# Editing an antibody Fv against a GST N-terminal domain-containing protein

The target was a GST N-terminal domain-containing protein from Gammaproteobacteria.

Target sequence: MSENYTLYQYESCPFCYRVRLFLDEAGITLQLKDTMMDQGAFVELIRGGGSPTVPCLRIEDSSGDVRWLYESLDIIKFLKERKNQGNGFVD

Starting Fv, numbered sequentially along each chain: VH: QVQLVQSGAEVKKPGASVKVSCKAFGYNFLGYLIHWVRQAPGQGLEWVGWIFPRYNVTNYAQKFQGRVTMTRDTSISTAYMELSRLRSDDTAVYYCARTYAGNMYMDIWGQGTMVTVSS VL: DIQMTQSPSSVSASVGDRVTIACRASESVSSRLNWYQQRPGKAPQLLIYAADRLESGVPSRFSGSGSGTDFTLTINSLQPEDFATYYCQQHYGLDFTFGGGTKLEIK

Predicted starting complex, target first:
Amino acid sequence: MSENYTLYQYESCPFCYRVRLFLDEAGITLQLKDTMMDQGAFVELIRGGGSPTVPCLRIEDSSGDVRWLYESLDIIKFLKERKNQGNGFVD
Amino acid sequence: QVQLVQSGAEVKKPGASVKVSCKAFGYNFLGYLIHWVRQAPGQGLEWVGWIFPRYNVTNYAQKFQGRVTMTRDTSISTAYMELSRLRSDDTAVYYCARTYAGNMYMDIWGQGTMVTVSS
Amino acid sequence: DIQMTQSPSSVSASVGDRVTIACRASESVSSRLNWYQQRPGKAPQLLIYAADRLESGVPSRFSGSGSGTDFTLTINSLQPEDFATYYCQQHYGLDFTFGGGTKLEIK
């Protein structure tokens, strides 16, 4: 996989739980950062992504370009599409 | 019950500063952002900024950069907004409101604090 | 800055009427759009979050719809307590922006 993913989230957030549940069911492992336990993660999110809203997926491609993708359902759709291109995810 | 209780009305002269308080009850103060929103007489709502009490991190609307300071005292679950170099067009009701992180909707609002700036 | 335009700026209606209020964003805000009700002399209260989800305790006669740039608040069978000002608010960008408001008055 040529992209690196980091999910900005926190434990008690219902929309974050939706994404984490999808990751577990799909067998996807990626880096998690907790914005309620890690101030650095919170600051990264607002400075890079432009909003404190979670969940948010940080996508770094092989050239080092970074994209910040908000909204739990859009994150799930994006990851499904990437897995289907390489592995074929099941929803 | 979950509520935000604000300090009382203020009358100020141009050039002065005002500091409004917002005390939280009934929920985990460190778990929510506190927003400040103002409303001039007969006008709409205007967002001023937010503070995240957990980290003391702030984000201000560009219009207020350099004039607003948001602080908090976590020991008494209280947020503060200070606006300096007041002018007559700062006359407004100032509300605090919390947002549940994740969807950023303002579900609980304070009662408002009238700030009047007049000579 | 994402600008929010509400229309109409005011509307006059009778109890029992159906009222529709529009909110347009200058660029896509996805579904990050909330609706608030403000009665005269009171703080705003959340009605709708995430474009179409009713806040707890809000009567089912209120509904929200839309995504992207065009959003609608609808009140079916208007009640006396619904005469207020309604604001949309986006939280997609760096600044949180409110629409200019729609004042709903009794005819």

All structures and binding outcomes described here were predicted by computer, and none was measured in an experiment.

## Tryptophan in place of heavy-chain Tyr55

Tryptophan in place of heavy-chain Tyr55, in CDR-H2, was predicted to be neutral. The tyrosine had hydrogen-bonded to the target backbone from Thr35 to Asp38. Tryptophan kept only the Thr35 bond but lay against target Met36 through Gln39 and Phe42, so broader packing may have offset the lost bonds. The starting design remained the current lead.

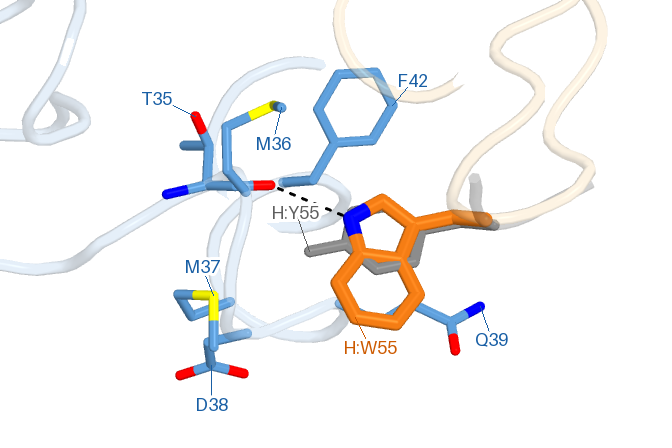
Tryptophan (orange) in place of heavy-chain Tyr55 (gray), beside target Thr35 to Gln39 and Phe42 (blue). In every panel, a dashed line is a polar contact in that particular model; a bond that most other predictions lack is treated as absent in the text.

## Valine in place of heavy-chain Leu30, glutamine in place of heavy-chain Arg54

This pair was predicted to make the Fv bind far more weakly. In CDR-H1, Leu30 had only grazed target Met36, whereas Arg54 in CDR-H2 had rested against it and hydrogen-bonded to its backbone. That made the arginine the likelier loss, but the mutant could not be placed reliably on the target.

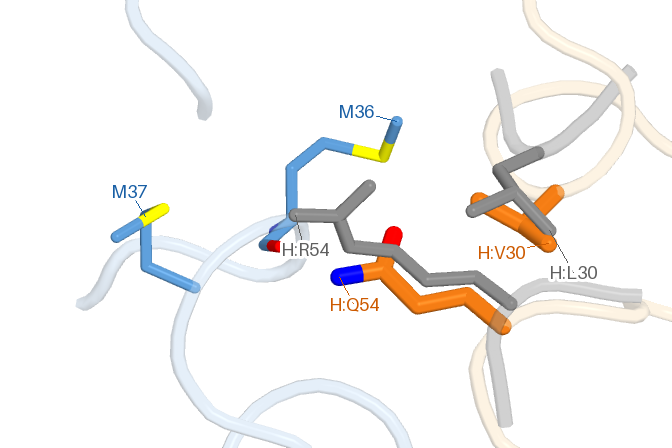
Heavy-chain Gln54 and Val30 overlaid on the earlier design's pose, near target Met36 and Met37.

## Leucine in place of heavy-chain Arg54, histidine in place of heavy-chain Tyr55

The mutant with both CDR-H2 edits was expected to be a weaker binder. Leucine still touched target Met36, but its side chain could not hydrogen-bond. Histidine kept only the backbone bond to target Thr35, and both it and heavy-chain Phe52 lost contact with Met36. A looser hold on that methionine was a plausible cause.

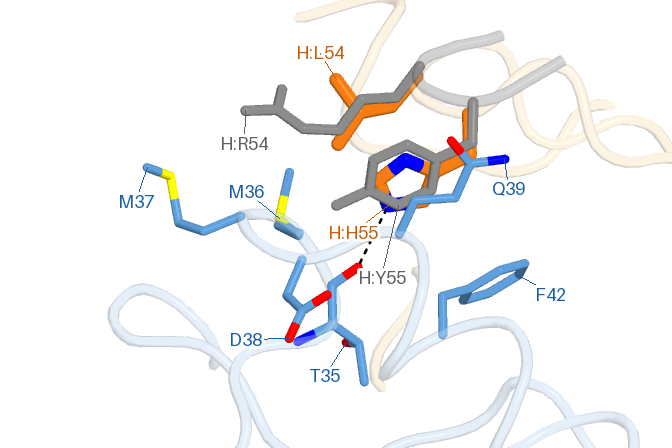
Heavy-chain Leu54 and His55 beside target Thr35 to Gln39 and Phe42.

## Aspartate in place of heavy-chain Leu33, isoleucine in place of heavy-chain Tyr55 and light-chain Leu94

Together these edits were predicted to be strongly deleterious, and no dependable complex emerged. Leu33 in CDR-H1 had contacted target Pro52, and Leu94 in CDR-L3 had met target Gly50. A charge beside the nonpolar proline could have been costly, as could losing the ring and hydroxyl of Tyr55.

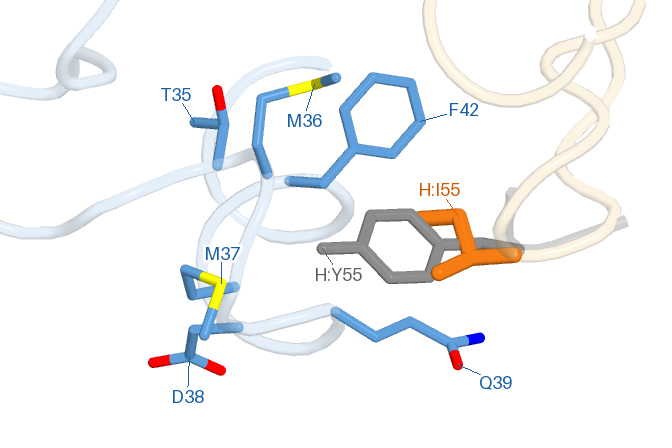
Heavy-chain Ile55 overlaid on the earlier design's pose, with target Thr35 to Gln39 and Phe42.

## Tyrosine in place of heavy-chain Leu33, tryptophan in place of heavy-chain Tyr55, lysine in place of light-chain Tyr92

This mutant was predicted to bind more tightly and became the current lead, carrying all three edits forward. Tyr33 kept the contact with target Pro52 and also reached target Phe42, which heavy-chain Trp50 gave up. Trp55 repeated its earlier contacts, while Lys92 in CDR-L3, like the tyrosine before it, only brushed target Ser51. The unedited light-chain Arg32 gained hydrogen bonds to target Ser51 and Thr53.

Because Trp55 alone had been neutral, Tyr33 bridging two nonpolar side chains was an attractive explanation, though its effect was never isolated.

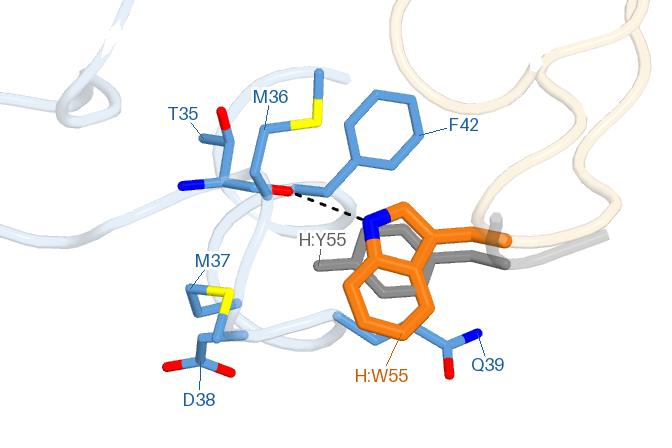
Tryptophan in place of heavy-chain Tyr55, with target Thr35 to Gln39 and Phe42.

## Methionine in place of heavy-chain Phe52, histidine in place of light-chain Leu94

A much weaker binder was expected from these two edits. In the current lead, Phe52 in CDR-H2 lay against target Met36 and Phe42, and Leu94 against target Ile46 and Gly50 through Pro52. The mutant's placement was uncertain, but a flexible chain replacing a ring and a polar ring replacing leucine could each have disturbed that packing.

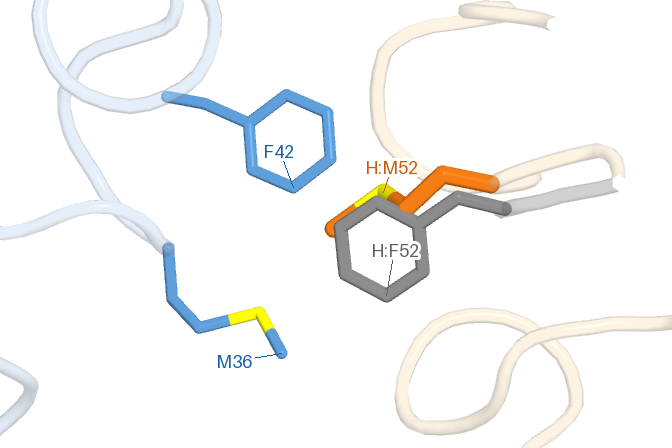
Methionine in place of heavy-chain Phe52, near target Met36 and Phe42.

## Leucine in place of heavy-chain Phe52, tryptophan in place of heavy-chain Asn103 and light-chain Arg32

The combination was predicted to be deleterious. Leu52 retained contact with target Met36 and Phe42. In CDR-L1, Trp32 hydrogen-bonded to target Glu71 but lacked arginine's salt bridge to it and its bonds to target Ser51 and Thr53. In CDR-H3, position 103 moved from target Phe15 to Pro52 and Thr53, while heavy-chain Met104 and light-chain Leu94 lost contacts nearby. Both the missing charge pair and crowding may have contributed.

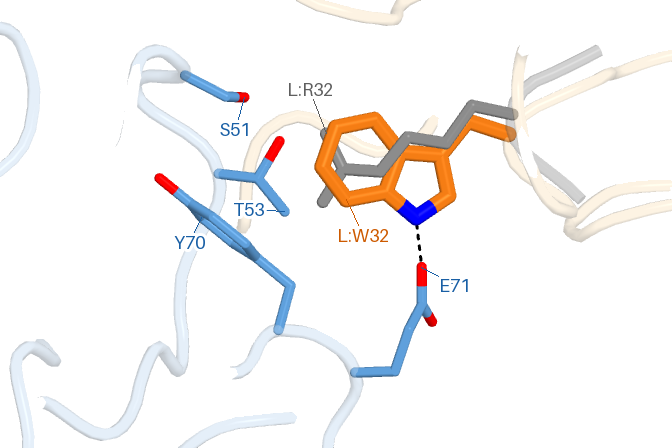
Tryptophan in place of light-chain Arg32, with target Ser51, Thr53, Tyr70 and Glu71.

## Arginine in place of heavy-chain Gly102, histidine in place of light-chain Arg32, tyrosine in place of light-chain Lys92

With these edits the Fv was predicted to bind far more weakly, and it had no trustworthy bound structure. Gly102 in CDR-H3 had shared a backbone hydrogen bond with target Val54, and arginine brought a charge to a largely nonpolar neighbourhood. Histidine, shorter and mostly uncharged, probably could not sustain the salt bridge to target Glu71. Tyr92 restored a starting residue that had made little contact.

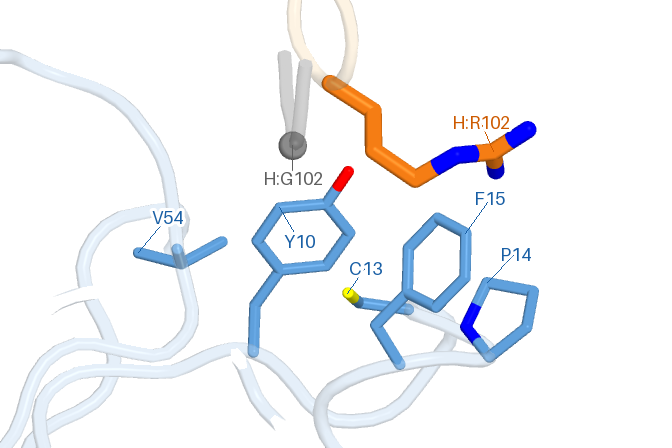
Arginine in place of heavy-chain Gly102, near target Tyr10, Cys13, Pro14, Phe15 and Val54.

## Tyrosine in place of heavy-chain Phe52

Tyrosine in place of heavy-chain Phe52 was expected to give a weaker binder. The ring stayed against target Phe42 but left Met36, and heavy-chain Gly102 lost its backbone bond to target Val54. Since only a hydroxyl had been added, this site seemed poorly suited to extra length or polarity.

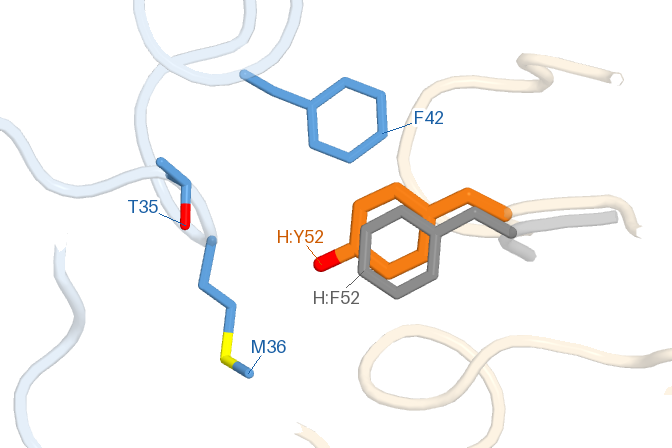
Tyrosine in place of heavy-chain Phe52, with target Thr35, Met36 and Phe42.

## Phenylalanine in place of heavy-chain Gly102

Phenylalanine in place of heavy-chain Gly102 was predicted to be strongly beneficial, and it joined the current lead. The backbone bond to target Val54 disappeared, as did the contact of light-chain Arg32 with target Tyr70. In exchange, the new ring settled against target Tyr10, Cys13, Pro14 and Phe15. Burying this nonpolar patch, which glycine had no side chain to cover, probably outweighed both losses.

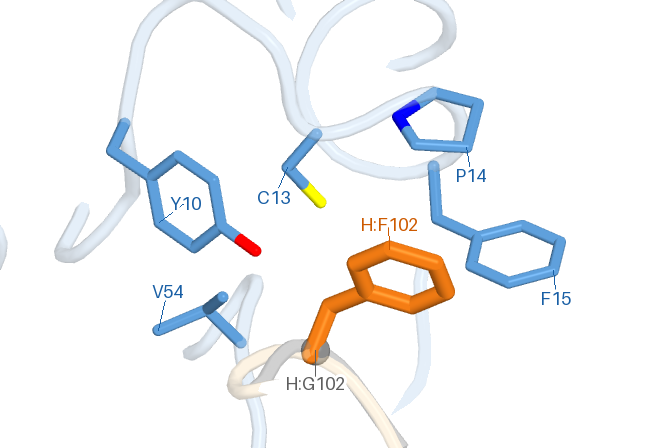
Phenylalanine in place of heavy-chain Gly102, near target Tyr10, Cys13, Pro14, Phe15 and Val54.

## Valine in place of heavy-chain Phe52, tyrosine in place of light-chain Arg32

This double mutant was expected to be a far weaker binder, and its contacts could not be modelled with confidence. Valine may have been too short to span target Met36 and Phe42, and tyrosine offered no positive charge to target Glu71.

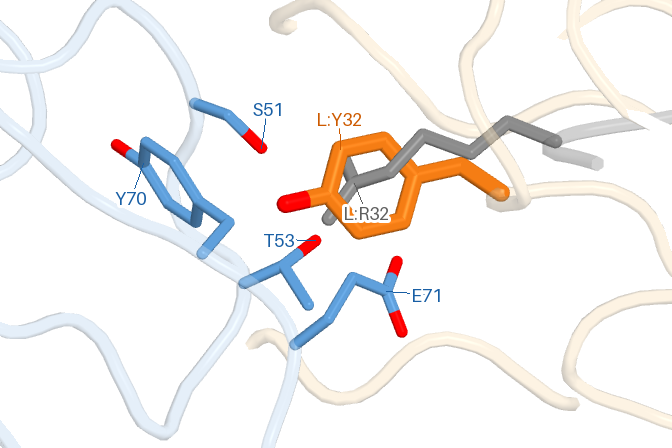
Tyrosine in place of light-chain Arg32, with target Ser51, Thr53, Tyr70 and Glu71.

## Isoleucine in place of heavy-chain Trp55

On its own, this edit was predicted to be severely deleterious, leaving no reliable binding geometry. Tryptophan had covered target Met36 through Gln39 and Phe42 while hydrogen-bonding to the Thr35 backbone. As tyrosine had served about equally well, the site appeared to favor a large aromatic hydrogen-bond donor, and isoleucine had neither ring nor donor.

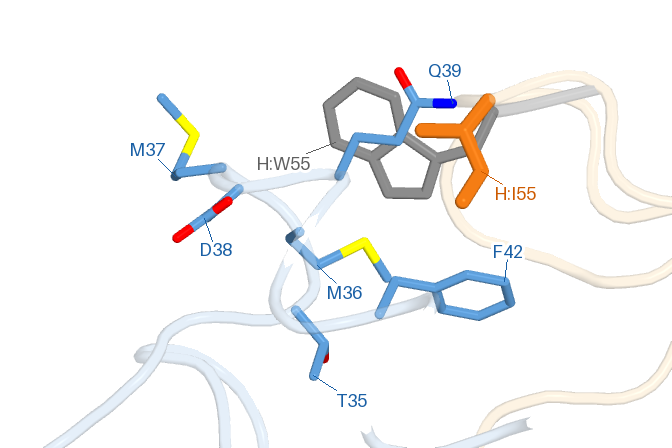
Heavy-chain Ile55 overlaid on the earlier design's pose, beside target Thr35 to Gln39 and Phe42.

## Proline in place of heavy-chain Ala101, glycine in place of heavy-chain Met104

The mutant carrying these CDR-H3 edits was predicted to bind more tightly and became the current lead. Pro101 kept alanine's contact with target Tyr10 and added a backbone hydrogen bond to target Val54. Gly104 gave up methionine's contact with target Pro52 and only skimmed Thr53.

Elsewhere, heavy-chain Tyr33 gained a hydrogen bond to the target Pro52 backbone, and the light-chain Lys92 backbone gained one to target Ser51. Heavy-chain Phe102 left target Tyr10, and light-chain Arg32 traded target Thr53 for Tyr70. Proline may have stiffened the loop while glycine made room, but their contributions could not be separated.

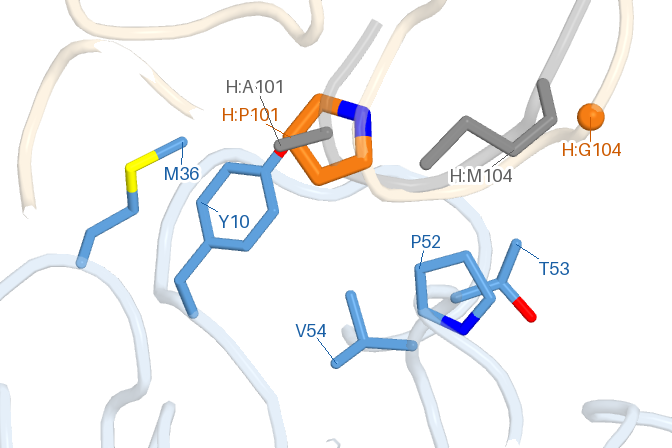
Heavy-chain Pro101 and Gly104, with target Tyr10, Met36, Pro52, Thr53 and Val54.

## Methionine in place of heavy-chain Gly31, isoleucine in place of heavy-chain Phe102, leucine in place of heavy-chain Asn103

This triple mutant was predicted to bind much more weakly. Met31 in CDR-H1 reached target Tyr10 and Met36, and Leu103 reached target Phe15, where the old residues had hardly engaged the target. Ile102 still met target Cys13, Pro14 and Phe15. Heavy-chain Pro101 lost its bond to target Val54, although light-chain Arg32 regained one to target Thr53. These contacts did not explain so large a decline.

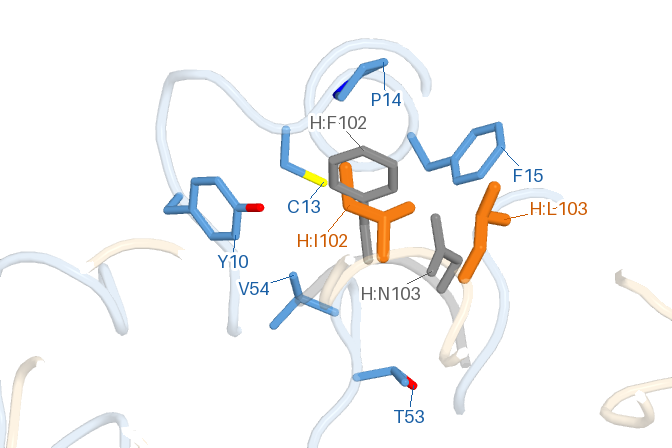
Heavy-chain Ile102 and Leu103, with target Tyr10, Cys13 to Phe15, Thr53 and Val54.

## Methionine in place of heavy-chain Phe102, phenylalanine in place of heavy-chain Asn103

The pair was expected to yield a far weaker binder. Met102 touched target Cys13 and Pro14 but no longer Phe15, which Phe103 contacted instead. A ring at the neighbouring position apparently could not substitute for one at 102, though losing the polar asparagine, which had only grazed target Thr53, may also have mattered.

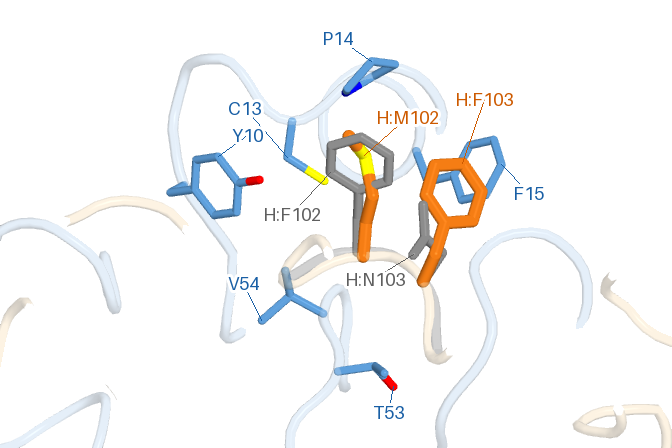
Heavy-chain Met102 and Phe103, with target Tyr10, Cys13 to Phe15, Thr53 and Val54.

## The best design and what the predictions favored

The best design carried heavy-chain Tyr33, Trp55, Pro101, Phe102 and Gly104, plus light-chain Lys92. It was predicted to bind far more tightly than the starting Fv, with a confidently modelled interface.

Final sequence: VH: QVQLVQSGAEVKKPGASVKVSCKAFGYNFLGYYIHWVRQAPGQGLEWVGWIFPRWNVTNYAQKFQGRVTMTRDTSISTAYMELSRLRSDDTAVYYCARTYPFNGYMDIWGQGTMVTVSS VL: DIQMTQSPSSVSASVGDRVTIACRASESVSSRLNWYQQRPGKAPQLLIYAADRLESGVPSRFSGSGSGTDFTLTINSLQPEDFATYYCQQHKGLDFTFGGGTKLEIK

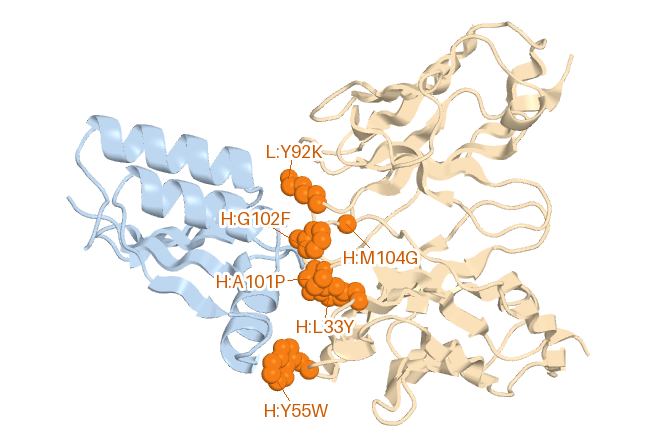
The final complex, with the target pale blue, the binder pale orange and side chains that differ from the start as orange spheres.

The predictions favored aromatic side chains at several sites. The clearest was phenylalanine at heavy-chain 102, against target Cys13, Pro14 and Phe15. Around target Met36 and Phe42, they favored phenylalanine at heavy-chain 52 and tryptophan or tyrosine at 55.

Other preferences rested on combined edits and were less certain: heavy-chain Tyr33 between target Phe42 and Pro52, heavy-chain Arg54 at the target Met36 backbone, light-chain Arg32 opposite target Glu71, light-chain Leu94 near target Gly50, and heavy-chain Pro101 together with Gly104.

The predictions argued against isoleucine at heavy-chain 55, a hydroxyl at heavy-chain 52, and combinations that removed either arginine or replaced heavy-chain Phe102. Extra hydrophobic contacts elsewhere did not rescue the mutants that lost that ring.